The target was an Acidobacteriota protein containing an intracellular proteinase inhibitor BsuPI domain, and the sequence used may cover only one domain of it.

Target sequence: MQRFVIAYLLLATITCTGVDAQINNPDKPTTTLLLSVRTDQHVYRMSDKIRMETQLLNTGSEDVYIWDWDLCWNFARGLSMHFAAPDGALAHGDFLFDCVPPPPKKGDVYAFIKLEPGRFYGIADEIKVTDVVSKPGEYDLSVTYKSSISSRFIKEFLNHDLVSRLQVWTMEQPTIEAPILRIVVKP

Starting sequence of the 69-residue minibinder: MSFEESVERHMERMRRLVRAYNRRHGTDIDVDFYVEEEFEFLVDRFGGNHKLFDEVAERNFRVFRRYVR

Backbone model:
Amino acid sequence: MQRFVIAYLLLATITCTGVDAQINNPDKPTTTLLLSVRTDQHVYRMSDKIRMETQLLNTGSEDVYIWDWDLCWNFARGLSMHFAAPDGALAHGDFLFDCVPPPPKKGDVYAFIKLEPGRFYGIADEIKVTDVVSKPGEYDLSVTYKSSISSRFIKEFLNHDLVSRLQVWTMEQPTIEAPILRIVVKP
Amino acid sequence: MSFEESVERHMERMRRLVRAYNRRHGTDIDVDFYVEEEFEFLVDRFGGNHKLFDEVAERNFRVFRRYVR
């Protein structure tokens, strides 16, 4: 069934690869992003504002390039923010995004943020409690990052020759999820 | 109107707008490709909520229209 089995390999999915010399292939570069979110408090009143800090960290061994429009103001592109009640009901309603990029100019490599291994990109925001929840309660705050551009988009529009040599985090890459934060909202 | 029909309507509106952008600015953006890529993203991110999707698509149209001017 599987065409490829290594004695030390733990089979995951058909899309996983084994390693020849080690369980991990030390010669293969690893590119991993870690997303974290912090708030200034864990308990708020409905009239309060939440100060949020979001960090996207490169935990891998090579440079990663992030399209800067994915990280623009108010979680408008690649970032997604949701408040959900413990029963799974979403509290988020009318938070709309303003980040709509202009059409790309061919060759615009400066549209990417270079994220070196061990470095992070930080985003600080202030959000009214009433913009993200409608009533007091306990909520799970979840934040995710998913690239809004495909590898095809990069090749055809932004910088076909130059960007094709770079490791860009694209739509084909996994969604990155921050650890869930519990937030309590009082009247 | 079904979600699929709504997506197609928003896409066609945006195609017309990108064609206008090309005329105004003398560019040659591949209209179908550009709009398909943008709506692949929007459907993936917002397609779970038809009302929210419509609001985001309409807002994106209005913001993009400012670039045509």

The site consisted mostly of loops. A proline-rich stretch of the target, including V100 through P103, offered nonpolar surface and exposed backbone, while F153 and F157 formed an aromatic patch. Polar partners on the target included R77, D98, S148, S150 and R152. The binder faced this surface mainly with its second and third helices. All structures and binding effects described here came from computational prediction, and none was measured.

Each variant was built on and compared with the template, meaning the best design so far, which at first was the starting design.

The first variant, Y34M in the binder's second helix, scored below the template. Y34 had rested against the target's F153 and F157, whereas the methionine variant could not be placed reliably on the target. Methionine is hydrophobic but flexible, and it may have been a poor substitute for a flat ring beside other rings.

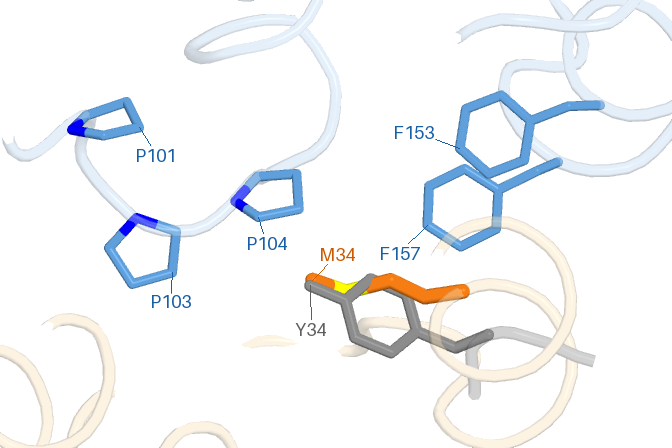
Y34M is shown with the old side chain in gray, the new one in orange, and target residues including P103, F153 and F157 in blue. Here and below, any dashes link polar atoms that lie close in one sampled model; a bond that most other predictions lack is treated as absent in the text.

Combining F33Y with Y34V gave a predicted loss. Binder F33 had touched the target's R152, F153, E156 and F157, sharing the aromatic patch with Y34. No dependable model of the new complex emerged. A short, branched valine could have cost both reach and helix stability, but its effect could not be separated from that of the added hydroxyl at position 33.

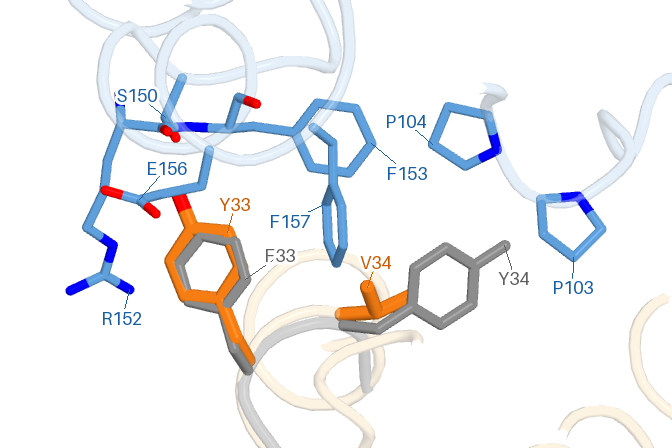
F33Y and Y34V are laid onto the template's pose near target R152, F153, E156 and F157.

Y34W ranked about level with the template. Tryptophan kept the contact with target F153, though not the one with F157. Compared with methionine, this suggested that an aromatic ring suited the position, but the larger ring brought no advantage and tyrosine stayed.

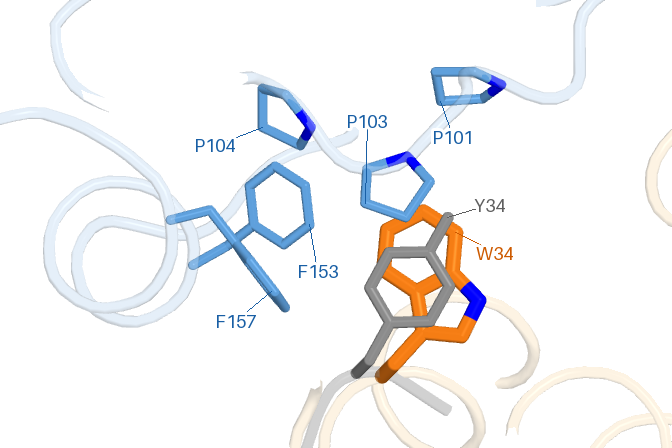
Y34W appears beside target P101, P103, P104, F153 and F157.

The pair Y34F and E37K was computed to be unfavorable. Binder E37, also in the second helix, had formed a hydrogen bond to target S150 and a salt bridge with R152. The variant's placement was uncertain, but lysine would have brought a positive charge near that arginine. Repulsion was therefore a plausible cause, although losing the tyrosine hydroxyl might also have mattered.

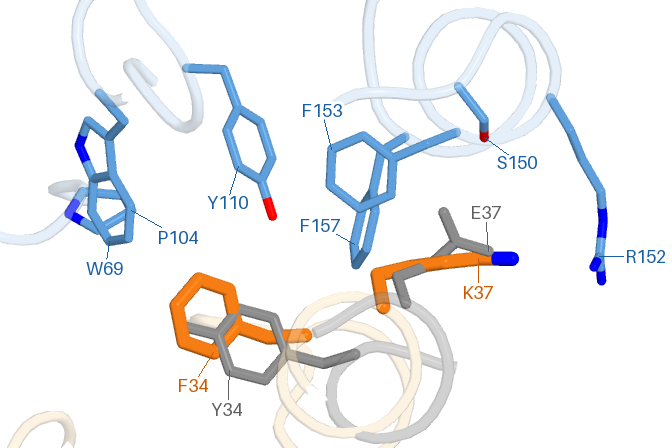
Y34F and E37K are shown with target residues including S150, R152, F153 and F157.

For D30Y with Y34I, the predicted effect was negative. D30, in the loop before the binder's second helix, had no persistent partner on the target, and the variant gave no trustworthy contacts to compare. Removing the ring that met target F153 and F157 fitted the earlier losses, but the loop edit could have contributed.

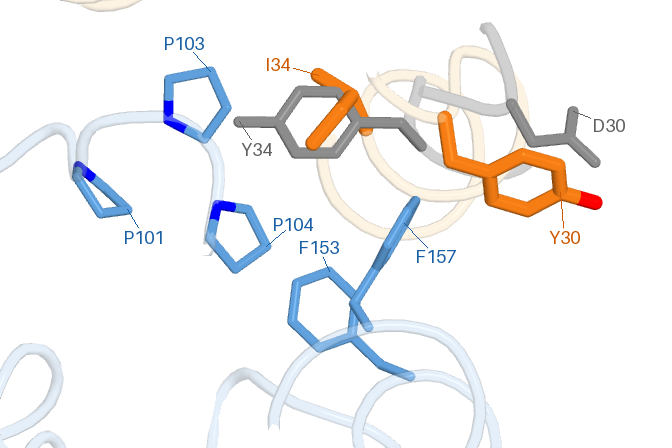
D30Y and Y34I are overlaid on the template's pose near target P103, F153 and F157.

E37N together with R59N produced a predicted gain. At binder position 37, asparagine gave up the salt bridge with target R152 but kept a hydrogen bond to S150, added hydrogen bonds to the backbone of S148 and S150, and touched F153. In the third helix, position 59 traded its salt bridge with target D98 for a hydrogen bond to the backbone of F97.

A short amide can both donate and accept hydrogen bonds, which may have suited these exposed loops better than long, charged side chains did. Neither edit was tested alone, so the credit belonged to the pair, and both entered the template.

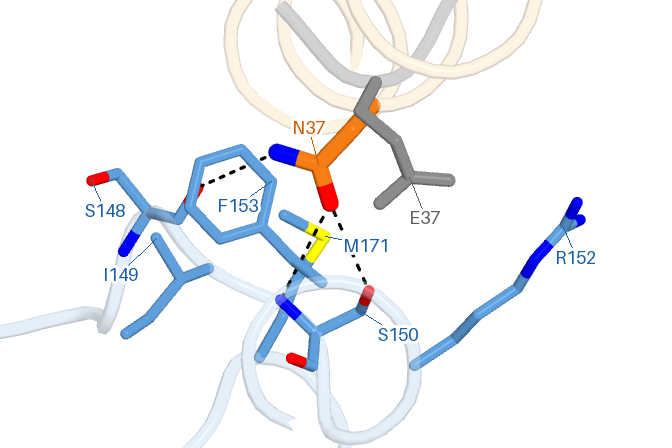
E37N is shown among target S148, I149, S150, R152, F153 and M171.

R45E, in the second helix, scored far below the new template. The arginine had hydrogen-bonded to the backbone of target F75, R77 and L79 and had lain against R77 and S80. The variant had no reliable bound arrangement. Arginine can donate hydrogen bonds to backbone carbonyls, whereas glutamate is shorter and cannot, which probably accounted for the loss.

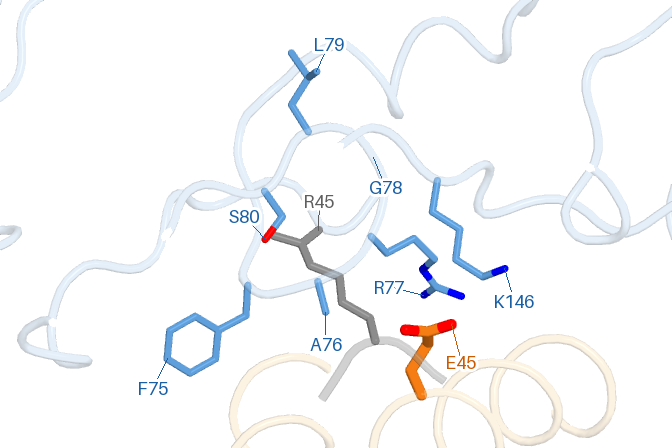
R45E is drawn beside target F75 through S80 and K146.

N59Q with Y67G brought a large predicted loss. Both positions lay in the third helix, where N59 had bonded to the backbone of target F97, and Y67 had bonded to the backbone of V100 while covering V100, P101 and P102. The new contacts could not be established. Glycine removed both ring and hydroxyl, and the longer glutamine may have misplaced its amide, so either edit could have been costly.

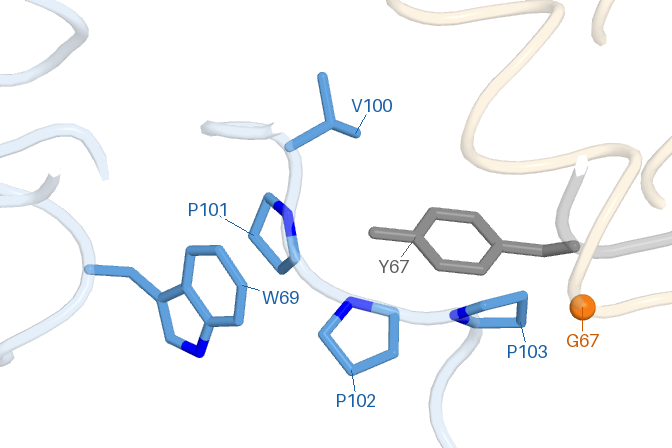
Y67G is shown with target W69 and V100 through P103.

N49M, in the loop between the binder's second and third helices, ranked far worse. N49 had made no lasting contact with the target, and the variant could not be positioned with confidence, so the contacts did not explain the result. One possibility was that asparagine helped shape the binder's own turn.

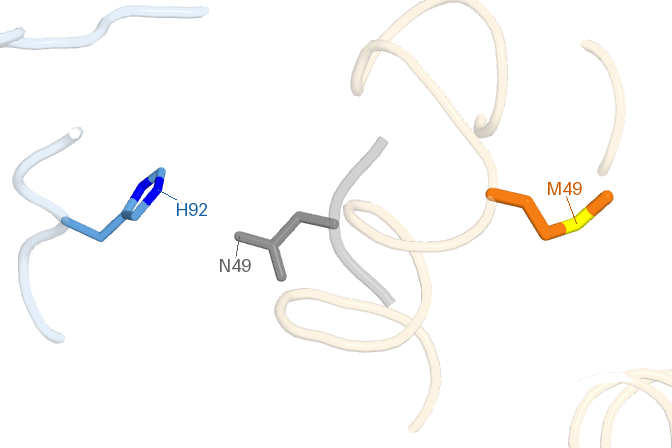
N49M is laid onto the template's pose near target H92.

The predicted effect of I29F, in the loop after the first helix, was negative. Isoleucine had contacted target P103 and F157, whereas phenylalanine only grazed P103. The larger side chain thus made less contact, suggesting that the ring did not fit the space available.

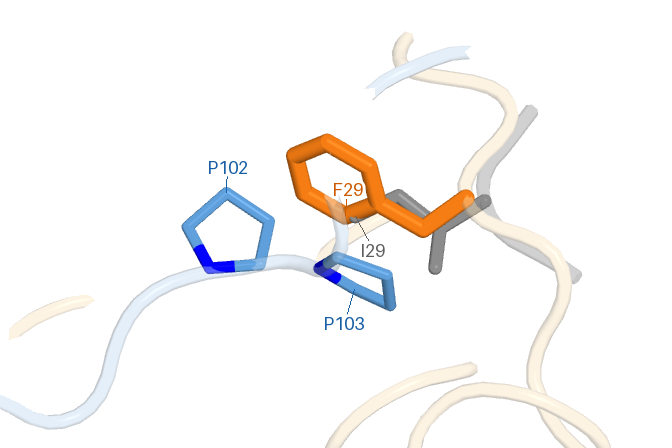
I29F is shown near target P102 and P103, with the old binder laid onto the new pose.

Y34Q was computed to be strongly unfavorable. In this template, Y34 sat against target P103 and F153, and with glutamine no convincing complex was obtained. A flexible polar side chain presumably could not replace a broad ring against proline and phenylalanine, in keeping with the earlier edits at this position.

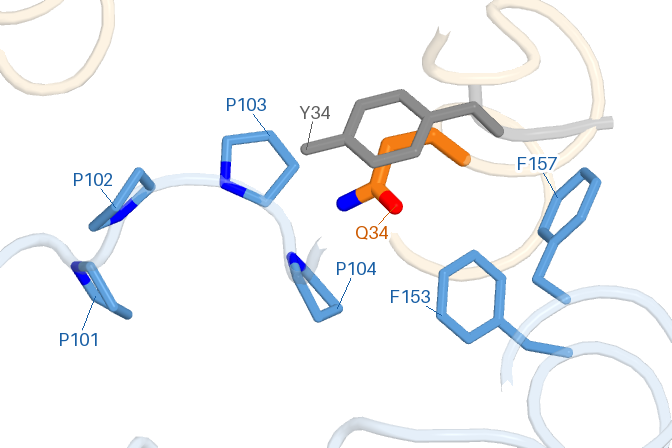
Y34Q appears with target P101 through P104, F153 and F157.

F41Q, in the second helix, scored far below the template. F41 had leaned on target R77 and S148, and the variant's position on the target was left unresolved. An aromatic face can pack along an arginine side chain and interact favorably with its charge, a role that glutamine probably filled poorly.

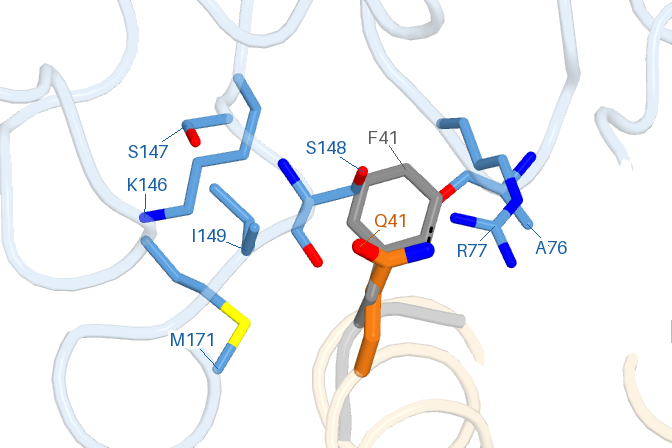
F41Q is shown with target residues including R77, K146, S148 and M171.

I29A gave a large predicted gain. Alanine retained the contact with target P103 and let go of F157. Elsewhere, binder Y21 gained a contact with target P102, and binder Y34 formed a hydrogen bond to the backbone of P101. Taken with the phenylalanine result, this suggested that less bulk at position 29 let neighboring residues settle against the proline-rich stretch. The edit was carried forward.

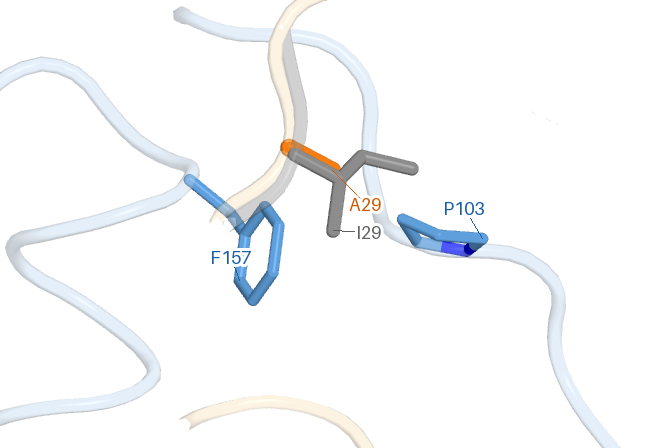
I29A is shown beside target P103 and F157, with the old binder laid onto the new pose.

Y21R, in the first helix, ranked far worse than the updated template. The tyrosine had rested on target P102 and P103, while the arginine variant yielded no credible placement. Aromatic rings pack well against prolines, which offer no complementary charge to an arginine, so the loss of that packing was a likely cause.

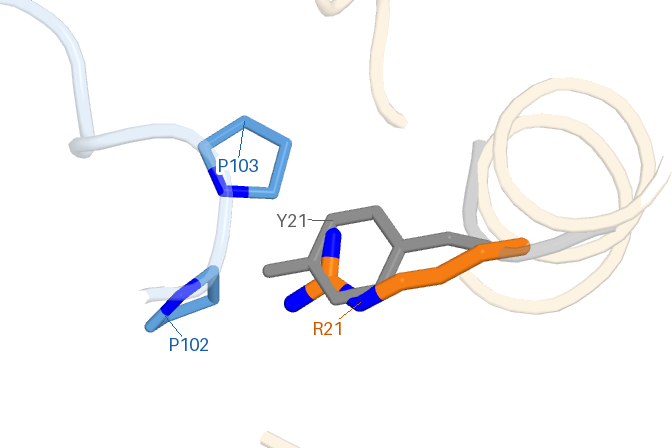
Y21R is overlaid on the template's pose next to target P102 and P103.

F33G scored above the template. By this stage F33 was contacting target R152 and E156, and the glycine that replaced it only brushed F153 and F157. However, binder D30 now reached target F157, and binder E38 reached P101. Glycine usually destabilizes a helix, but removing the ring may have allowed a better fit nearby that outweighed this cost. The edit joined the template.

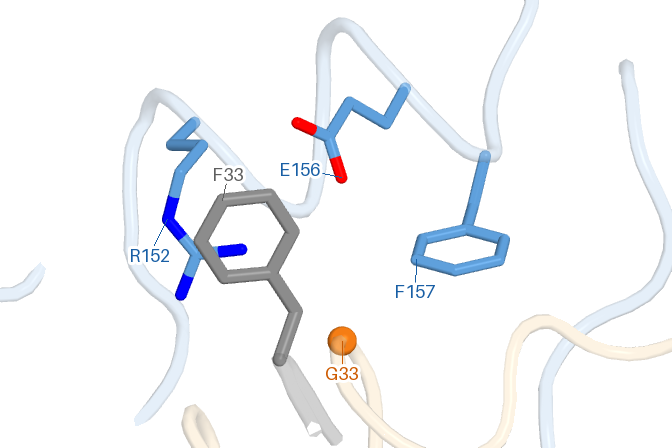
F33G is drawn with target R152, E156 and F157.

F64V, in the third helix, was computed to be favorable. Phenylalanine had lain against target V100 and P103, whereas valine made only marginal contact with V100. New contacts again appeared elsewhere: binder V18 met target P103, binder T27 met K105, and binder D28 hydrogen-bonded to the backbone of K106. The smaller side chain may have let the target's loop approach the first helix and the loop after it. This edit was also kept.

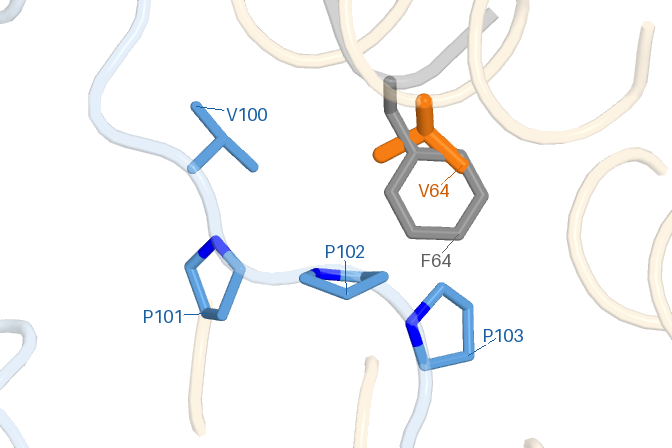
F64V is shown beside target V100 through P103.

Y67N led to a predicted loss. Tyrosine had hydrogen-bonded to the backbone of target V100 and covered P101 and P102, but asparagine scarcely reached V100. Binder V68 picked up a contact with target P103, while binder E38 and V56 lost theirs with P101 and L96, respectively. Asparagine apparently lacked the length and ring surface needed here, a reading consistent with the earlier variant containing Y67G.

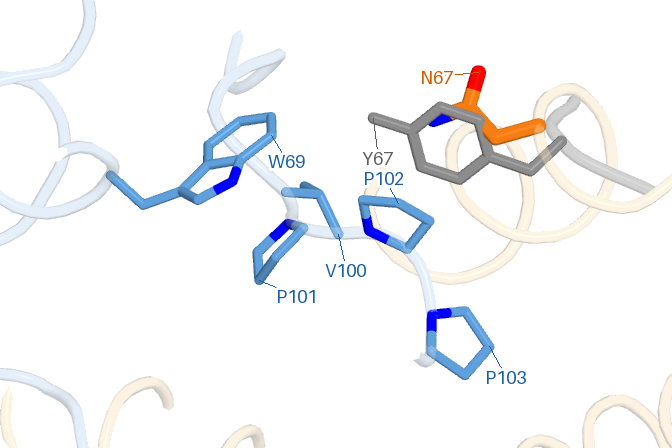
Y67N appears with target W69 and V100 through P103.

The best design overall was therefore the template carrying I29A, F33G, E37N, R59N and F64V. It ranked far better than the starting design, and its interface was predicted with confidence.

Final sequence: MSFEESVERHMERMRRLVRAYNRRHGTDADVDGYVENEFEFLVDRFGGNHKLFDEVAENNFRVVRRYVR

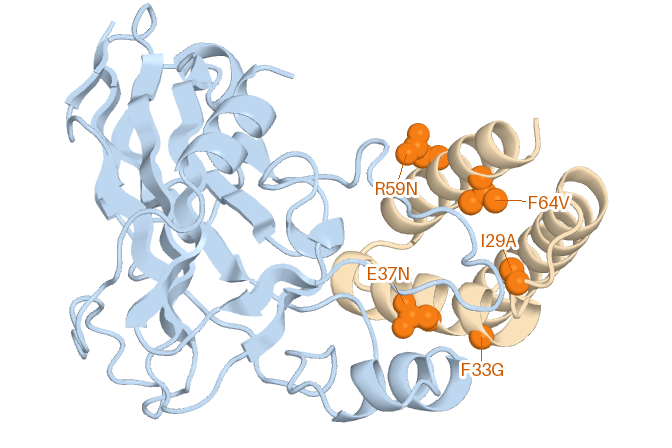
The final complex is shown with the target in pale blue, the binder in pale orange, and the side chains that differ from the start as orange spheres.

Taken together, the predictions favored aromatic side chains along the target's proline-rich stretch, supplied by binder Y21, Y34 and Y67. Tyrosine suited positions 34 and 67 in particular, probably because it combined packing on prolines with a hydrogen bond to the backbone, although tryptophan was tolerated at 34 in the starting design. Around target R77, the predictions favored an aromatic ring at binder position 41 and an arginine at 45, which in the final model bonded to the R77 backbone and formed a salt bridge with target D94. Binder E38 supplied a salt bridge to R77, though it was never varied. Asparagines at binder positions 37 and 59 were favored as a pair, both reaching the target's backbone.

The predictions also favored reduced bulk around these anchors, with alanine at binder position 29, glycine at 33 and valine at 64, each of which gave up contact of its own as other residues gained it. They argued against replacing the anchoring rings with flexible or polar side chains, reversing the charge at 45, or enlarging position 29. They also favored leaving the binder's N49 in place, even though it had no steady partner on the target.